User: The target is an SRPBCC family protein, and the site lies mainly on its beta strands. The binder is a 73-residue minibinder.

Target: MYVTDKAEIVIDASPEEIWDYVTDPVHWTASNPEEHYGLEYDTPDNRPREGATFQQREEVAGMYADLHGRFQYIDHPHVAVWTGTAYYPVLRGLVTVRIPEGGTIRLEETEDGTRMSHAVWMDFPNNRRGQLLKQLFTTVLDGKAKLYDHTNKELVFFKERIESTVHEPPIPTDEGP

Starting binder: GKLTFTEAVINLRDQMQEYGVSSKDAARALLDVIFEALERGISFKDAVKRIFREYAPKIPKGSPLYKVLRRAA

Folding the sequences together gives this model.
């Protein structure tokens, strides 16, 4: 049984420009600096590739998460789909809870720019323990609202940074980030 | 058996690869299923049924994409 979050925004840039920006792990980490601690892709250029694994260390609803994922599909520059397992150390690390998770990014050209959609899900195990954890997450921790705030902050950051970078005239002596 | 949402995503991806669906068509269809499920709060399988209903009049019936979505629905 899953708990989900989805955020959307329209960015005045091409899918290629957005893809190049958001797939830099430095930019992704900076998009929510209070909750993103690090992101590393297991690829030679540290960028996502279909089939590649990655590790993201982050905080969700006040809980530290160590996400180990894999890109299931990439259709550059429009689509990324990943799945993985997030490891949540609790009780000062004495217990680790494993939650299957996944996420998507879609970049869709519109008349008003590119619509960036970012959705994530947490796939709580369909057993007694998993459903109790789901209930705790969704009620006591306010987890759905926190997850939305997490993803929405990312998209707002990306819009502001990309639009200000793309709309400035290029300076021939400087290269991108 | 009964797949979790995450397992169903992987399974549909694998079926699309097996049937030879192009990377572009597979990614778009998989995403449409995922977003339909998440936005409506329905199962992955029910989302596949809805997406197949939307896609069927717009794609060739002999195409790999049509065959995969029909089978998965």
């Amino acid at each position: 049984m899953y708990v989900t979050d989805k955020a959307e925004i329209v960015i005045d840039a091409s899918p290629e420009e957005i893809w190049d920006y958001v797939t830099d792990p430095v930019h992704w980490t900076a998009s929510n600096p209070e909750e993103h601690y690090g992101l590393e892709y297991d690829t030679p250029d540290n960028r996502p590739r279909e089939g590649a694994t990655f590790q993201q260390r982050e905080e969700v609803a006040g809980m530290y998460a160590d996400l180990h994922g894999r890109f299931q599909y990439i259709d550059h520059p429009h689509v990324a789909v990943w799945t993985g397992t997030a490891y949540y150390p609790v009780l000062r690390g004495l217990v680790t809870v494993r939650i299957p998770e996944g996420g998507t990014i879609r970049l869709e050209e519109t008349e008003d720019g590119t619509r960036m959609s970012h959705a994530v899900w947490m796939d709580f195990p369909n057993n007694r323990r998993g459903q109790l954890l789901k209930q705790l997450f969704t009620t006591v921790l306010d987890g759905k609202a926190k997850l939305y705030d997490h993803t929405n902050k990312e998209l707002v950051f990306f819009k502001e940074r990309i639009e200000s970078t793309v709309h400035e005239p290029p300076i021939p002596t400087d290269e991108g980030p | 058996g009964k797949l979790t949402f995450t397992e169903a995503v992987i399974n549909l991806r694998d079926q699309m690869q097996e049937y030879g669906v192009s990377s572009k068509d597979a990614a778009r269809a998989l995403l449409d299923v995922i977003f339909e499920a998440l936005e409506r709060g329905i199962s992955f399988k029910d989302a596949v049924k809805r997406i197949f209903r939307e896609y069927a009049p717009k794609i060739p019936k002999g195409s790999p994409l049509y065959k995969v979505l029909r089978r998965a629905a």

How do they meet?

Model: Two binder helices lie against the strands, reaching target residues that include Tyr73, Trp121 and Arg106. All structures and binding effects here are computed predictions, not experimental measurements. Each design is made from, and compared with, the best so far, called the incumbent.

User: What does M16L do?

Model: Predicted binding is stronger, and this design becomes the incumbent. Met16, in the binder's first helix, only grazes target Tyr73, and Leu16 has no persistent contact in this model. Binder Ala27 gains packing against Tyr73, so the benefit may be indirect.

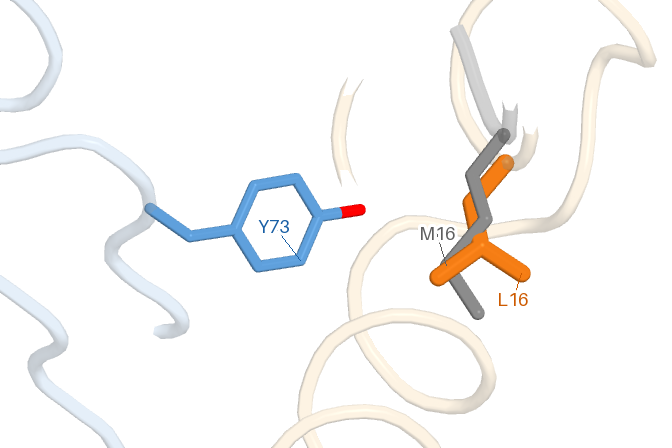
M16L beside target Tyr73, with the old side chain gray, the new one orange and target residues blue. The close-ups each come from a single predicted structure, whose polar contacts are dashed; the text follows the consensus of the predictions, so the two can differ.

User: And V9N?

Model: Predicted affinity falls sharply, so valine stays. In the first helix, binder Val9 rests against target Trp121, whereas the asparagine variant cannot be placed reliably on the target. A polar amide probably suits this aromatic surface poorly.

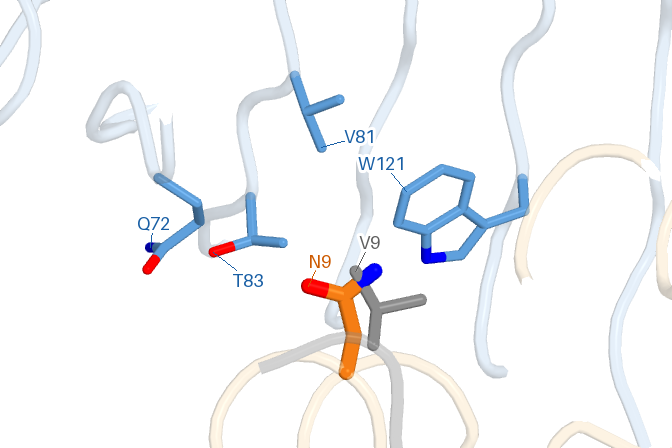
V9N with target Gln72, Val81, Thr83 and Trp121.

User: What about I34Y?

Model: It is predicted to bind far worse and is dropped. Ile34, in the binder's second helix, also lies against target Trp121. Tyrosine yields no dependable bound arrangement, perhaps because its larger ring does not fit.

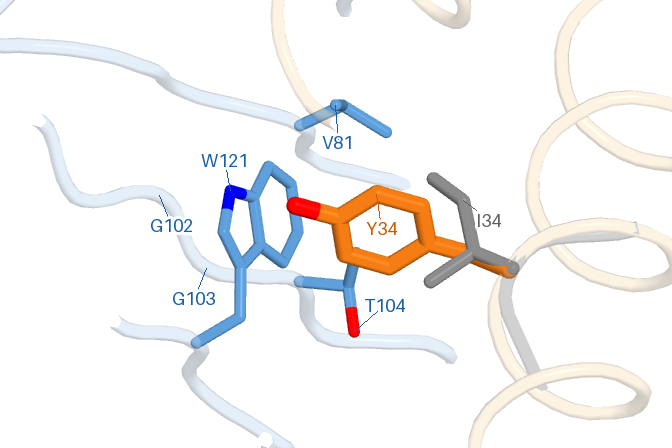
I34Y laid onto the earlier design's pose, with target Val81, Thr104 and Trp121.

User: How does E39D fare?

Model: Predicted affinity rises, and the substitution is kept. Binder Glu39, in the second helix, forms a salt bridge with target Lys6 but sits near target Glu8. The shorter Asp39 keeps the bridge without that close approach, which plausibly relieves repulsion.

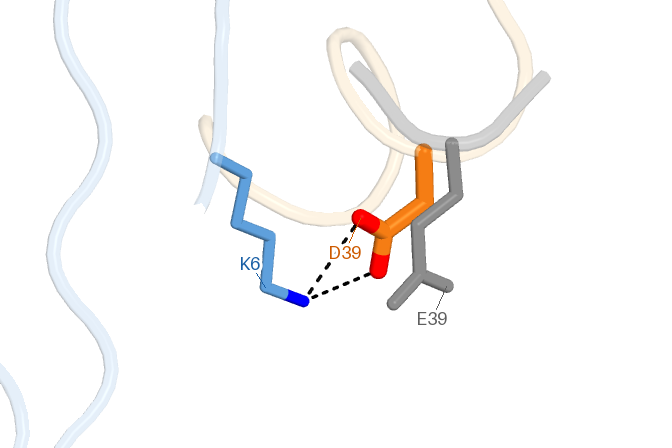
E39D with target Lys6.

User: What happens with I34L?

Model: Predicted binding is much weaker, so the incumbent stands. Binder Leu34 still touches target Trp121 but trades Thr104 for Val81. Although binder Ile10 gains contact with target Gln72, binder Thr4, Thr6 and Ser23 lose contacts with target Asp123, Pro100 and Glu50, respectively. Leucine and isoleucine are the same size, which suggests that branching matters here.

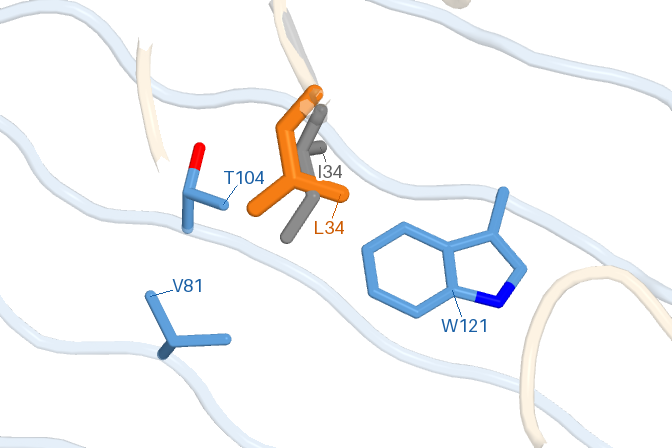
I34L with target Val81, Thr104 and Trp121.

User: And L16A?

Model: This is predicted to impair binding, and leucine stays. In the current incumbent, binder Leu16 does pack against target Tyr73, which alanine scarcely reaches. Binder Thr4 also loses its hydrogen bond to target Asp123. A methyl group seems too small to support this patch.

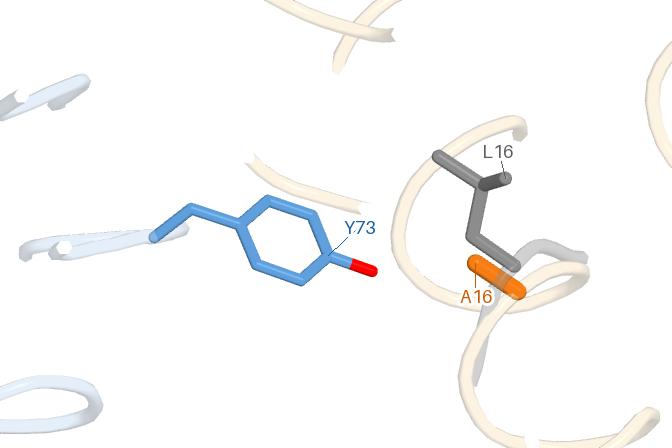
L16A with target Tyr73.

User: What does E7Q do?

Model: Predicted binding is essentially unchanged, so the binder keeps Glu7. Neither side chain at this first-helix position engages the target consistently. Contacts shift elsewhere, with binder Ala27 replacing Lys24 against target Asp75, for example, to no clear net effect.

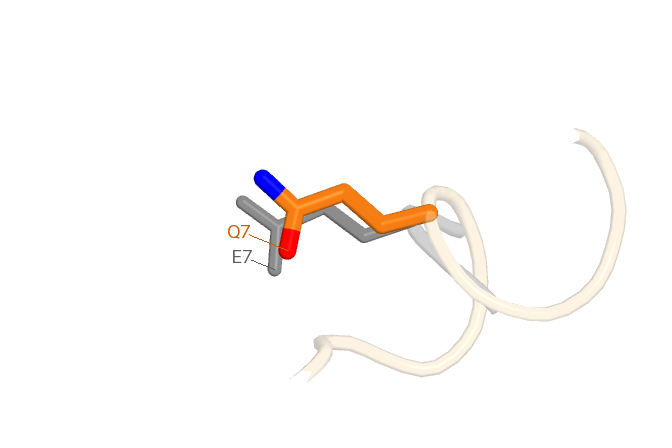
E7Q, with no target residue near enough to draw.

User: How about L31A?

Model: The design is predicted to bind better and becomes the incumbent. Binder Leu31, in the second helix, touches target Val79, Thr104 and Arg106, while Ala31 reaches only Val79. Binder Ala27 gains packing against target Asp75, but other contacts disappear, including that of binder Ile34 with target Thr104. The contacts do not readily explain the gain.

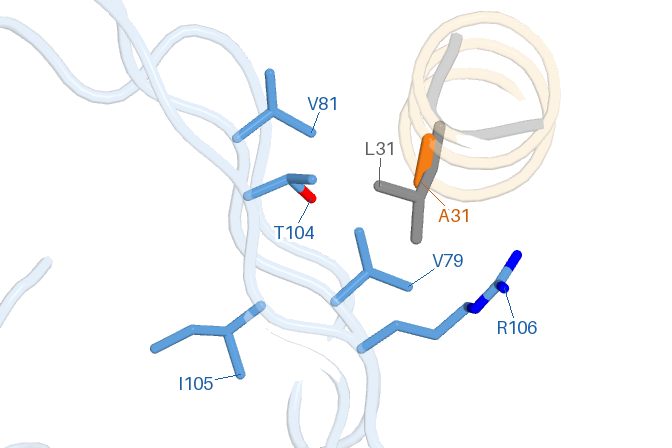
L31A with target Val79, Val81, Thr104 and Arg106.

User: What comes of R13W?

Model: Predicted affinity falls steeply, and arginine is retained. From the first helix, binder Arg13 lies against target Gln72 and Tyr73 and hydrogen-bonds to Gln72. Tryptophan keeps the packing but bonds to the backbone of Gln72 instead, and the binder's backbone hydrogen bonds from positions 13 and 17 to Tyr73 vanish. The rigid ring may disturb how the helix sits.

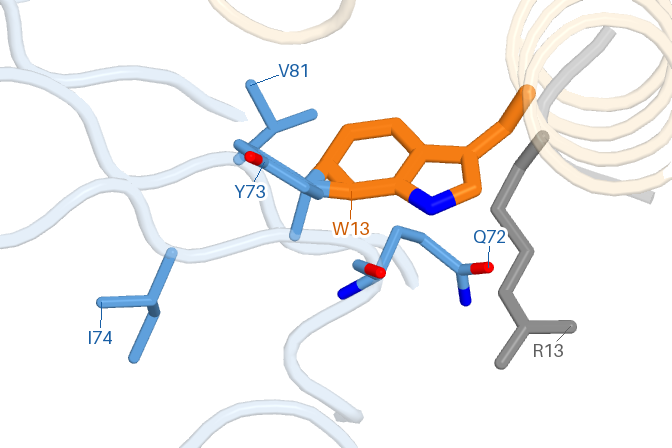
R13W with target Gln72, Tyr73, Ile74 and Val81.

User: And A26M?

Model: Predicted binding is weaker, so alanine stays. Both side chains touch target Tyr73 from the second helix. With methionine, however, binder Leu16 and Gln17 lose their contacts with Tyr73, and binder Ser23 loses its hydrogen bond to target Glu50. The added bulk probably crowds its neighbors away.

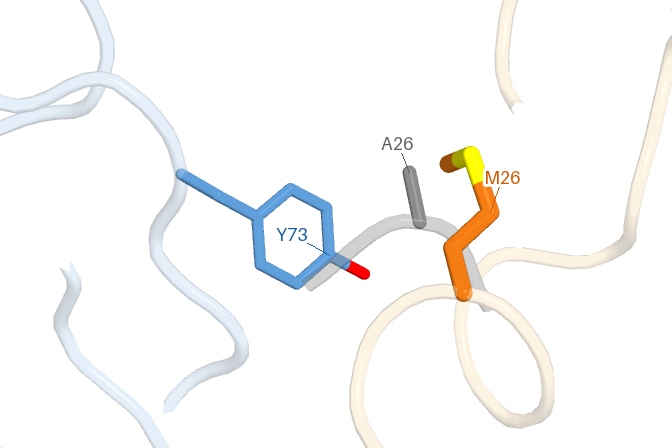
A26M with target Tyr73.

User: What about T6D?

Model: It is predicted to bind worse and is set aside. Binder Thr6, in the first helix, hydrogen-bonds to target Trp121 and Asp123. Aspartate keeps the Trp121 bond and its own backbone bond to Asp123, but loses the side-chain bond to Asp123. Putting a negative charge beside that carboxylate, in place of a hydroxyl donor, is the likely cost.

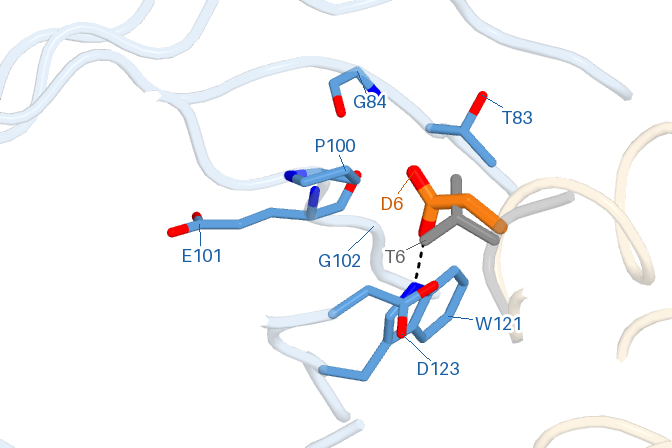
T6D with target Thr83, Pro100, Trp121 and Asp123.

User: How does L16R fare?

Model: It is predicted to impair binding severely, leaving the incumbent in place. Binder Arg16 forms a salt bridge with target Glu50 but gives up leucine's packing against target Tyr73, and binder Gln17 loses its backbone hydrogen bond to that tyrosine. The new charge pair apparently cannot make up for the disruption.

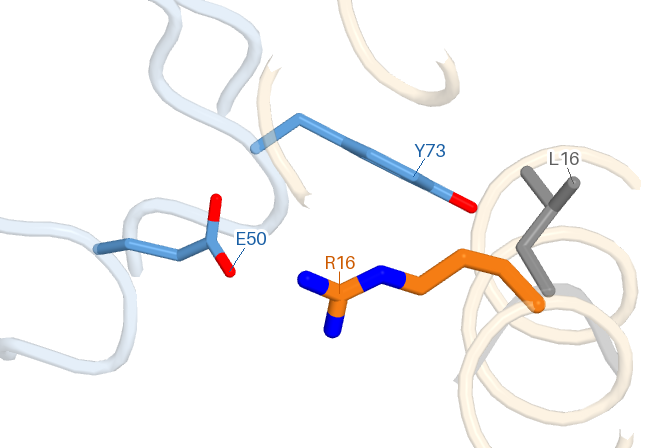
L16R with target Glu50 and Tyr73.

User: What does F35D do?

Model: Predicted affinity rises, making this the incumbent. Binder Phe35, in the second helix, spreads across target Lys6, Thr104, Arg106, Ser117 and Ala119. Asp35 covers less but hydrogen-bonds to Thr104 and forms a salt bridge with Arg106. Among other shifts, binder Thr4 regains its bond to target Asp123. This largely polar, positive patch seems better matched by a carboxylate than by a hydrophobic ring.

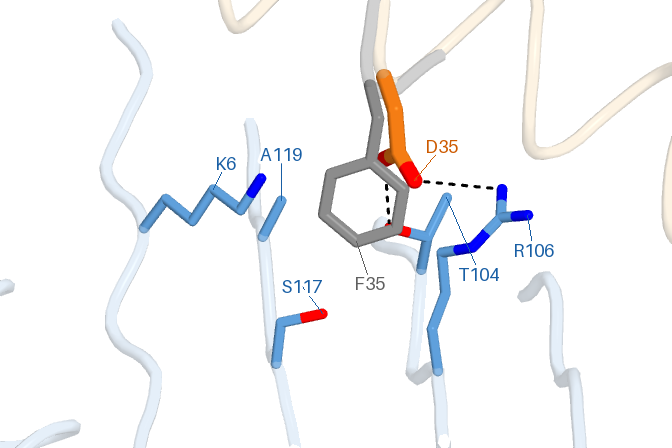
F35D with target Lys6, Thr104, Arg106, Ser117 and Ala119.

User: And I42M?

Model: Predicted affinity holds about level, so isoleucine remains. This binder loop residue hydrogen-bonds to target Tyr2 through its backbone in both designs, which may be why the side chain makes little difference.

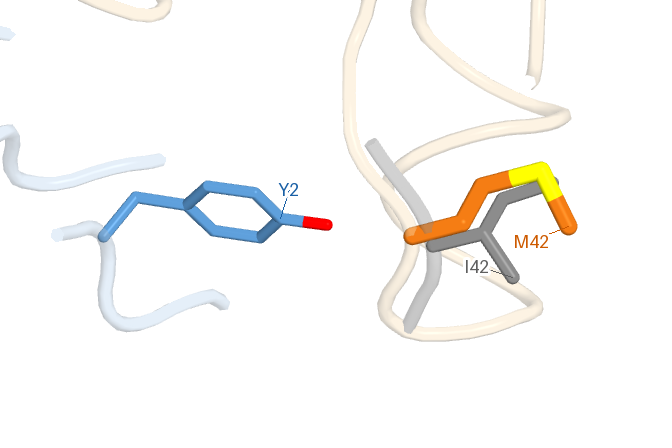
I42M with target Tyr2.

User: What happens with Q17N?

Model: Predicted binding is about the same, and the substitution is not carried forward. In the first helix, binder Asn17 keeps glutamine's backbone hydrogen bond to target Tyr73 and adds a side-chain bond. Binder Leu30 gains contact with Tyr73, while binder Ala27 loses target Ile74. An added hydrogen bond need not bring a net gain.

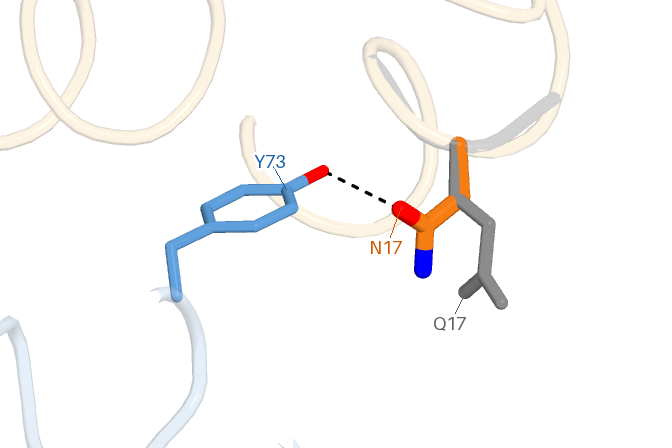
Q17N with target Tyr73.

User: Which design is best overall?

Model: The incumbent carrying M16L/L31A/F35D/E39D, which has a confidently modelled interface and is predicted to bind far better than the start.

Final binder: GKLTFTEAVINLRDQLQEYGVSSKDAARALADVIDEALDRGISFKDAVKRIFREYAPKIPKGSPLYKVLRRAA

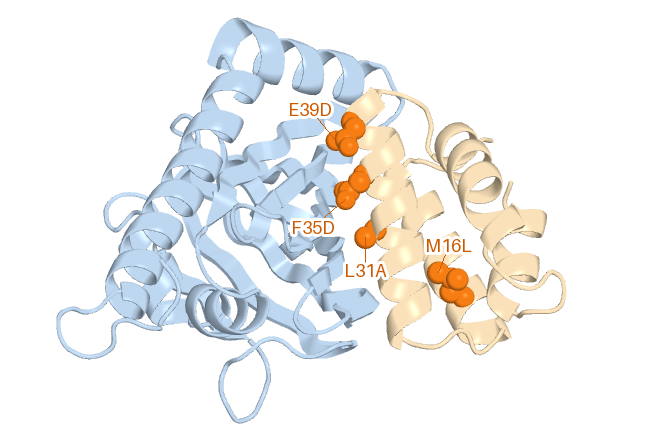
The whole final complex, with the target pale blue, the binder pale orange and the M16L/L31A/F35D/E39D side chains as orange spheres.

User: What does this target want from a binder?

Model: The predictions favor closely fitted hydrophobic side chains around target Trp121, supplied by binder Phe5, Val9, Ile34 and Leu38, though only positions 9 and 34 are probed by substitution. Beside them, binder Thr6 offers a hydroxyl to target Asp123. Around target Gln72 and Tyr73, the favored binder residues are arginine at 13, leucine at 16 and a small alanine at 26. Alanine is also preferred to leucine at binder position 31. Facing target Arg106 and Lys6, the predictions favor acidic side chains, with binder Asp32 and Asp35 pairing with the former and Asp39 with the latter.

On the binder, they argue against a polar residue at 9, a reshaped or enlarged side chain at 34, a negative charge at 6, a bulky ring at 13, extra length at 26, and a tiny or positively charged residue at 16. Conservative substitutions at 7, 17 and 42 make little predicted difference.